A tyrosine on one of the target's helices anchors the description of this site, with an aspartate and a leucine on the same helix, a largely hydrophobic stretch of strand nearby and two arginines in loops. The target is a DUF2188 domain-containing protein from Pseudomonadales, and the binder is an 82-residue minibinder.

Target sequence: METYHITREANRWLLREEGDPRVLIETASREAALEQARDYMKLRTATVKVHGSDGEVEEERHYPQEQNPRATGG

Starting binder: GSISKKEIVDRIVARIEEKEAKSPRQLQDAIMEVLFEVREESGDVIHINWGNFNKLFRLFVEGKISLKDLKAAFEELMEELQ

Predicted complex (target, then binder):
Amino acid sequence: METYHITREANRWLLREEGDPRVLIETASREAALEQARDYMKLRTATVKVHGSDGEVEEERHYPQEQNPRATGG
Amino acid sequence: GSISKKEIVDRIVARIEEKEAKSPRQLQDAIMEVLFEVREESGDVIHINWGNFNKLFRLFVEGKISLKDLKAAFEELMEELQ
Repeated sequence: METYHITREANRWLLREEGDPRVLIETASREAALEQARDYMKLRTATVKVHGSDGEVEEERHYPQEQNPRATGG
Repeated sequence: GSISKKEIVDRIVARIEEKEAKSPRQLQDAIMEVLFEVREESGDVIHINWGNFNKLFRLFVEGKISLKDLKAAFEELMEELQ
């Protein structure tokens, strides 16, 4: 299982694999980073931890995204 | 120092052949290896539109386009990045 982080550094938003300093995606906005990360991760099995501007993890996204038209609660 | 878009594509194709990349994930990985090398060598940062590239990867893996076709498509997409 691959784990990745989206973080903000200076007014840029970066995607990196956990433990790897190399930048996979670098964009001007959080929304652009999420869009490009989604496309990149469509072909992978991974977790993406999305950080807020304060550095805290705000959400996690899991890939591949399940084809589940009926979500169950809980 | 800039490296040409053509040389980047040539390296990507060579890496795909060297690794015998046969899945979309392996193709994606081969590309990133080359782009990391380019950044280390020249400082150039190349941004990939993964939505467009992923469509090409599926066609290639399904045998609907050849590696030569994939190379030509990469060349076109890379020129649009300027």

That tyrosine is Tyr40. From the binder's helix 2, Gln28 and Met32 rest against it, while Asp29 forms a salt bridge with target Arg44. Binder Trp50 meets it from helix 3. All structures here are computer models, and every effect on binding is a prediction from scoring them, not a measurement.

## Design 1

Q28F, N49L and W50S together are predicted to impair binding severely. Binder Gln28 had hydrogen-bonded to target Arg44 and the Tyr40 backbone, Trp50 had covered target Asp39 and Tyr40, and Asn49 had grazed target Gln36. The variant has no reliable pose, and the blame cannot be divided.

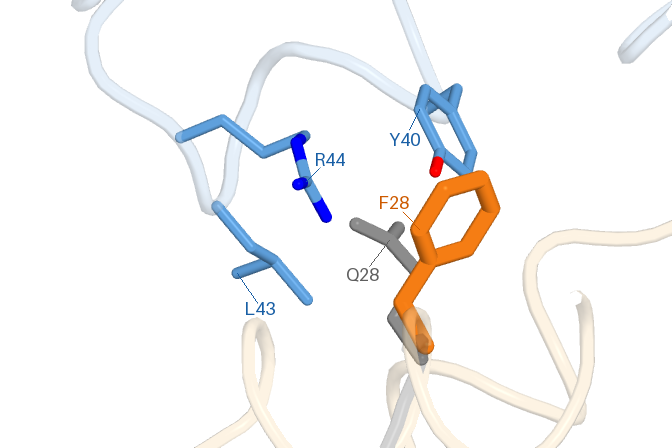
Q28F laid onto the earlier pose, with the old side chain gray, the new one orange and target Tyr40, Leu43 and Arg44 blue. In every panel, a dashed line is a polar contact in that particular model; a bond that most other predictions lack is treated as absent in the text.

## Design 2

Q28W alone comes out far behind in the prediction, and the binder cannot be placed with confidence. A bulky indole probably cannot reproduce the hydrogen bonds of glutamine's amide, which both donates and accepts.

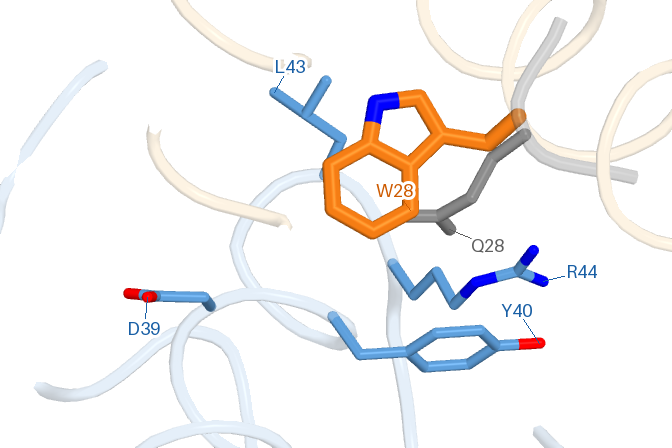
Q28W beside target Asp39, Tyr40, Leu43 and Arg44.

## Design 3

With P24L, Q28Y and R39Y, the design is far inferior by the score. Binder Pro24 had rested on target Leu43, and Arg39 had brushed target Val23 and Glu26. No dependable pose emerges, and losing the glutamine is a plausible cause.

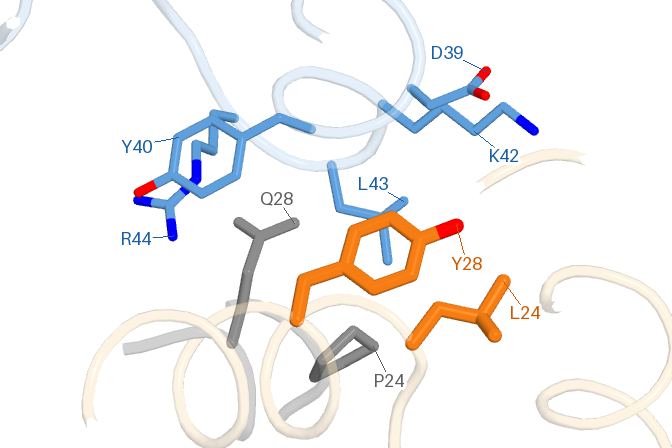
Q28Y and P24L near target Tyr40, Leu43 and Arg44.

## Design 4

F36Y and R39K, both in helix 2, are predicted to be very harmful. Binder Phe36 had lain against target Arg22 and Leu24. An added hydroxyl may be awkward there, but the pose is uncertain and the lysine could also matter.

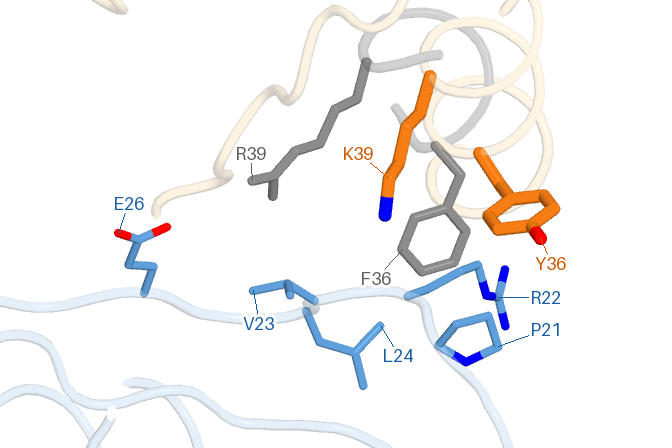
F36Y and R39K near target Arg22, Val23, Leu24 and Glu26.

## Design 5

The modelled interface deteriorates sharply with F36R and W50F, leaving no convincing pose. The new arginine could repel target Arg22, while phenylalanine offers target Asp39 and Tyr40 less surface than tryptophan does.

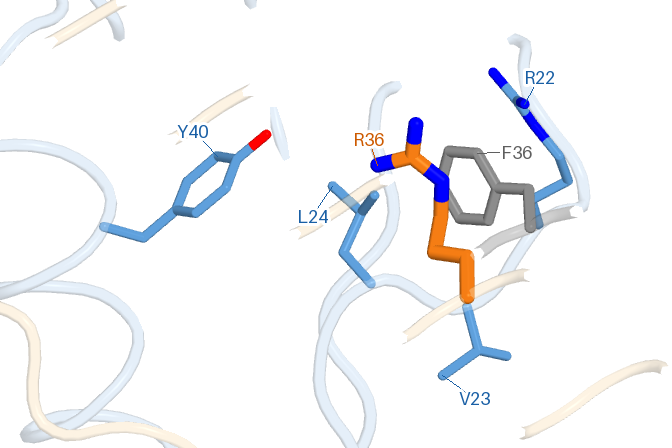
F36R with target Arg22, Val23, Leu24 and Tyr40.

## Design 6

P24W with Q28R comes out behind in the prediction, and the binder shifts. Its Trp24 meets target Tyr40 and Arg44 instead of Leu43. Its Arg28 still contacts target Tyr40 and forms a salt bridge with Glu17, but sits near the positive Arg22. Binder Asp29 switches from target Arg44 to Arg22, and binder Phe36 loses its packing. The new charge pairs apparently do not repay these costs.

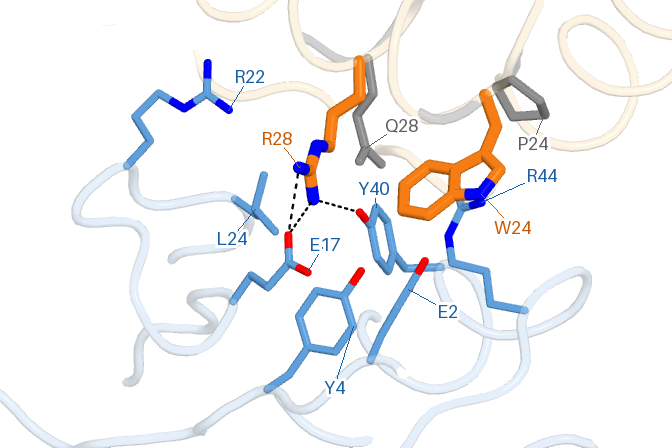
Q28R and P24W, with the old binder laid onto the new pose, near target Glu17, Arg22, Tyr40 and Arg44.

## Design 7

F57I is predicted to improve binding and becomes the running best. In helix 3, the phenylalanine had no steady target contact, whereas isoleucine just reaches target Leu43. Binder Gln28 also gains packing against target Arg44, so the benefit may be indirect.

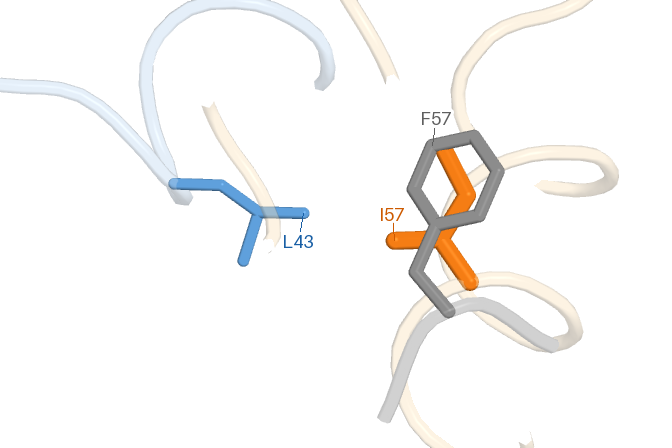
F57I beside target Leu43.

## Design 8

P24W, H47Y and W50F fall far behind the running best in the prediction. Binder Trp24 adds target Lys42, and Tyr47 spreads from target Glu26 across Val23, Leu24 and Ile25. Binder Phe50 keeps the tryptophan's partners, which now include target Ile25 and Gln36. However, binder Gln28 and Asn54 lose packing on target Arg44 and Leu43 respectively, and binder Arg58 nears the like-charged target Lys42, perhaps outweighing the gains.

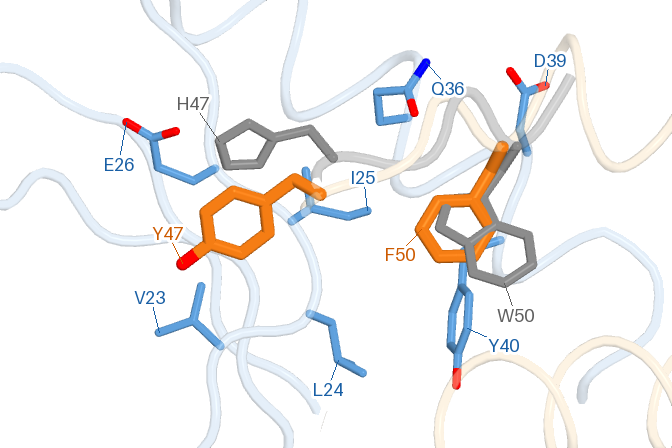
W50F and H47Y with target Val23 to Glu26, Asp39 and Tyr40.

## Design 9

On its own, W50R is predicted to impair binding greatly. The tryptophan had packed against target Ile25, Asp39 and Tyr40, with a backbone hydrogen bond to Gln36. Arginine merely skims Asp39, suggesting that this patch needs a broad ring more than a complementary charge.

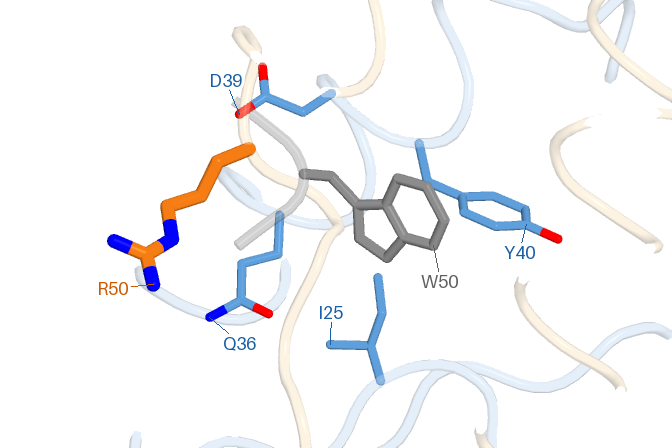
W50R with target Ile25, Gln36, Asp39 and Tyr40.

## Design 10

Q28I, M32T and I57V give a design much inferior by the score. Binder Ile28 lies against target Tyr40 and Leu43 but forfeits the glutamine's hydrogen bonds, the likeliest cost. Binder Thr32 keeps target Leu24 and adds a hydrogen bond to Tyr40, while binder Val57 still grazes target Leu43.

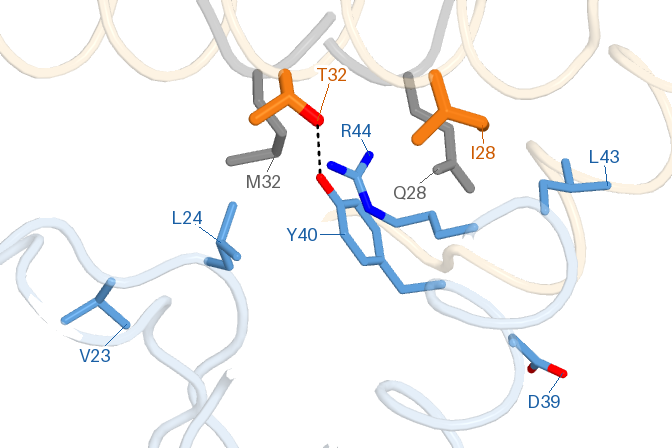
Q28I and M32T with target Leu24, Tyr40, Leu43 and Arg44.

## Design 11

P24S and R25P are predicted to be harmless, but bring no gain and are not kept. Binder Ser24 still meets target Leu43. Binder Pro25 removes a positive charge beside target Arg44 and makes a backbone hydrogen bond to it. The contacts do not explain why this earns nothing.

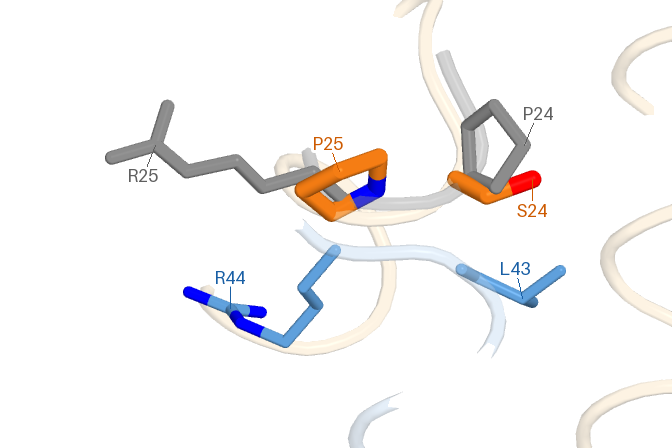
R25P and P24S beside target Leu43 and Arg44.

## Design 12

H47F with N54L comes out level in the prediction, so the running best stands. Binder Phe47 covers target Val23 to Glu26, where histidine reached only Glu26. Binder Leu54 trades a hydrogen bond to the target's Asp39 backbone for packing on Asp39 and Lys42. A gain and a loss may cancel.

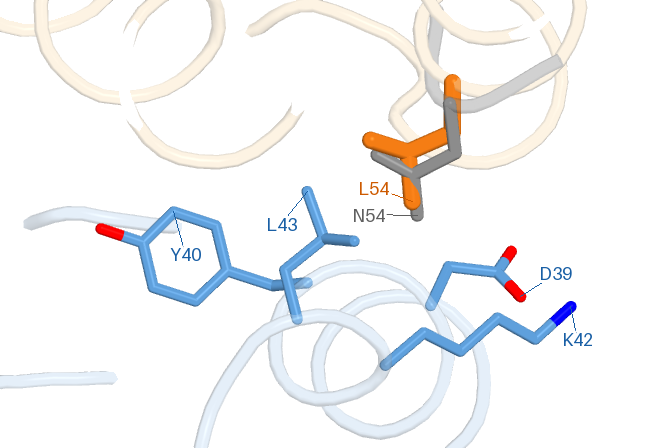
N54L with target Asp39, Tyr40, Lys42 and Leu43.

## Design 13

Under R25I, N49T and W50M, the modelled interface deteriorates badly. Binder Ile25 stays against target Arg44, and Thr49 only brushes target Gln36 and Asp39. Of the tryptophan's partners, methionine retains just target Tyr40, again pointing to the missing indole.

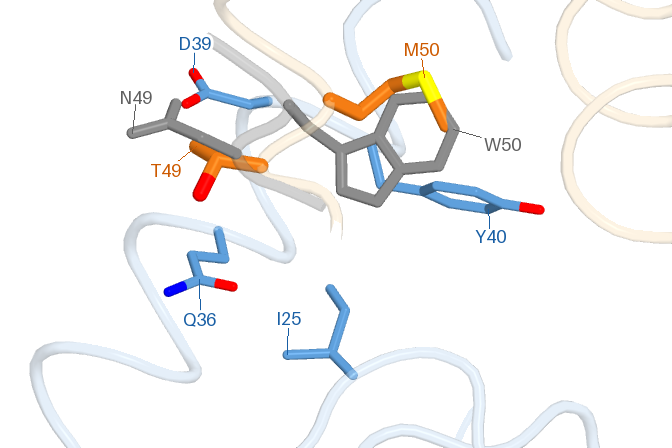
W50M and N49T with target Ile25, Gln36, Asp39 and Tyr40.

## Design 14

G51S and R58I, both in helix 3, are together superior by the score and are carried forward. Binder Ser51 has only light contact with target Asp39, where glycine made a backbone hydrogen bond. Binder Ile58 rests on target Leu43 as arginine did. A nonpolar neighbour may suit that leucine better, though the contacts show no clear gain.

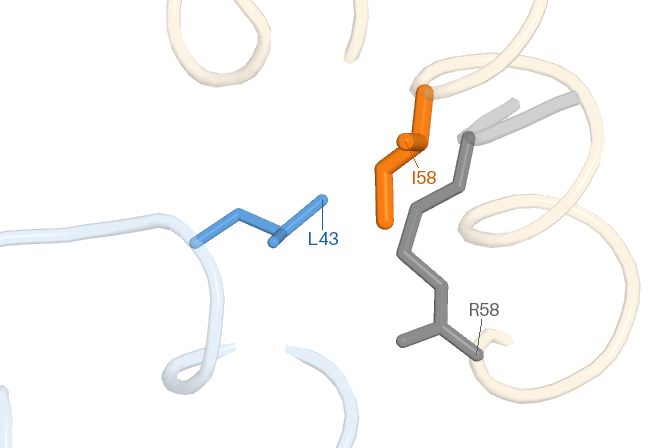
R58I beside target Leu43.

## Design 15

V45P is predicted to be harmful. Neither residue at this binder loop position contacts the target steadily, and binder Arg39 even gains a hydrogen bond to the target's Val23 backbone. The contacts leave the result unexplained, although proline may strain the loop.

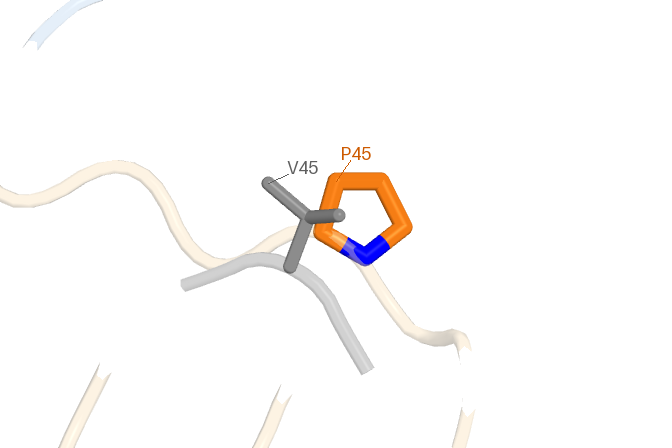
V45P, with no target residue close enough to be drawn.

## Design 16

Q28D and F36V are predicted to impair binding heavily. Binder Asp28 loses the glutamine's hydrogen bonds and hardly reaches target Tyr40, Leu43 and Arg44, so it may simply be too short. Binder Val36 still meets target Arg22 and Leu24, with a smaller side chain.

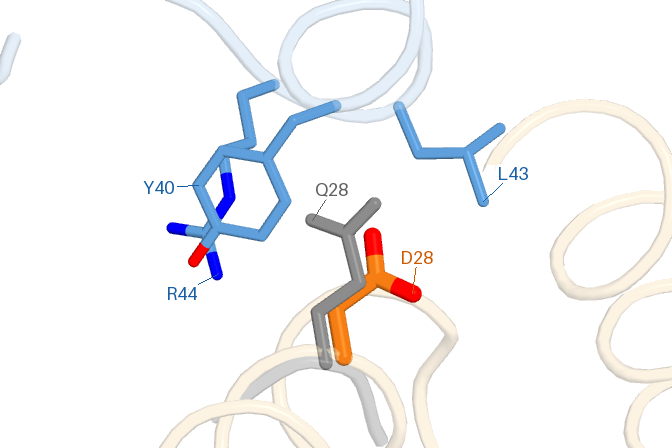
Q28D with target Tyr40, Leu43 and Arg44.

## Design 17

F36E plus H47Y comes out far behind in the prediction. Binder Glu36 forms a salt bridge with target Arg22 but abandons Leu24, while binder Tyr47 touches target Val23 and Glu26. The charge pair may be a poor exchange for hydrophobic cover of the leucine.

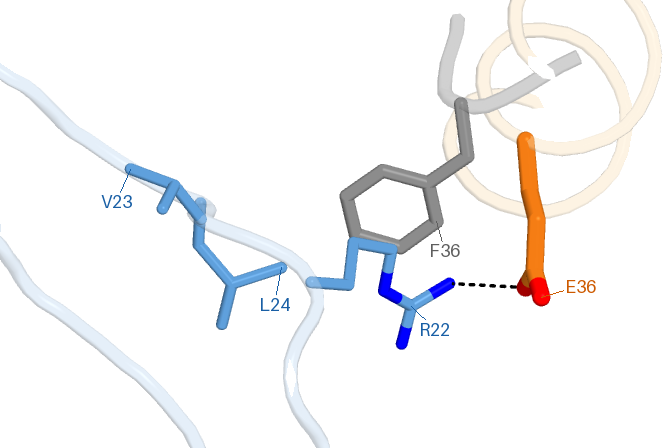
F36E with target Arg22, Val23 and Leu24.

## Design 18

Q28F with H47K is far inferior by the score, and no trustworthy pose results. Lysine might have paired with target Glu26, the histidine's partner, but the phenylalanine side chain cannot hydrogen-bond to target Tyr40 or Arg44.

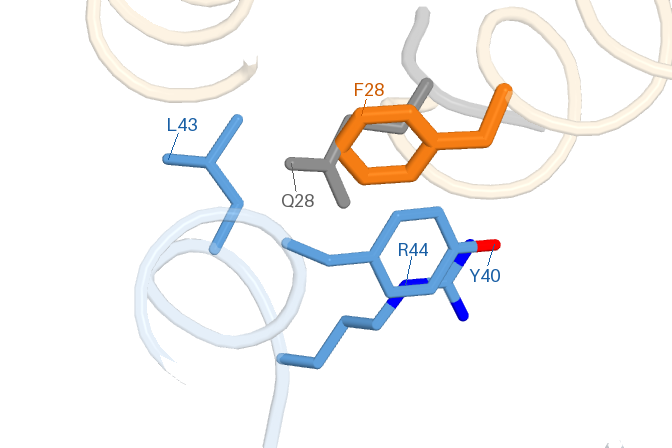
Q28F with target Tyr40, Leu43 and Arg44.

## Design 19

With D44R, H47W and S51K, the modelled interface improves, and all three substitutions are kept. Binder Trp47 extends from the histidine's partner, target Glu26, over Val23, Leu24 and Ile25, and binder Arg39 hydrogen-bonds to the target's Val23 backbone. Binder Arg44 makes no steady contact, and Lys51 only grazes target Asp39. The indole's wider coverage is the likeliest explanation, though it is never tested alone.

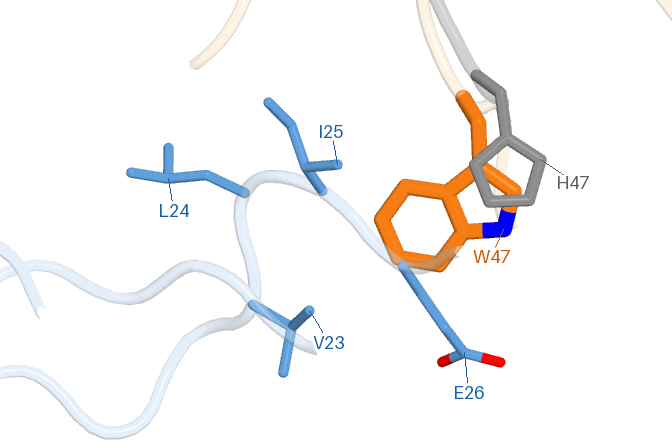
H47W with target Val23, Leu24, Ile25 and Glu26.

## The final design

Design 19 is the overall best, carrying D44R, H47W, G51K (by way of serine), F57I and R58I. It comes out far ahead of the start in the prediction, with a confidently modelled interface.

Final binder: GSISKKEIVDRIVARIEEKEAKSPRQLQDAIMEVLFEVREESGRVIWINWKNFNKLIILFVEGKISLKDLKAAFEELMEELQ

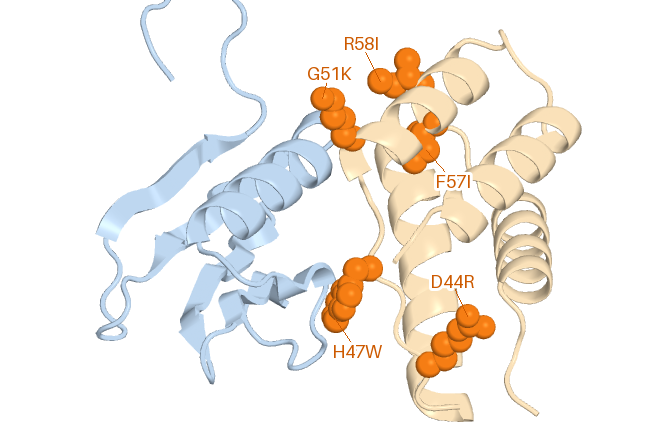
The final complex, with the target pale blue, the binder pale orange and side chains that differ from the start as orange spheres.

## What this target wants

The predictions favor binder Gln28 and Trp50 around target Tyr40: an amide that hydrogen-bonds to the tyrosine's backbone and to target Arg44, and a broad ring over target Asp39 and Tyr40. Every design replacing either scores worse, including a single substitution at each. They also favor binder Phe36 against target Arg22 and Leu24, although it is only ever replaced alongside other changes. Binder Asp29 pairs with target Arg44, and binder Met32 covers target Leu24.

Around that core, the favored designs have a large aromatic at binder position 47 along the target's strand and isoleucines at 57 and 58 near target Leu43. The predictions argue against proline at binder position 45, and against giving up aromatic packing or the glutamine's hydrogen bonds for a charge that merely looks complementary.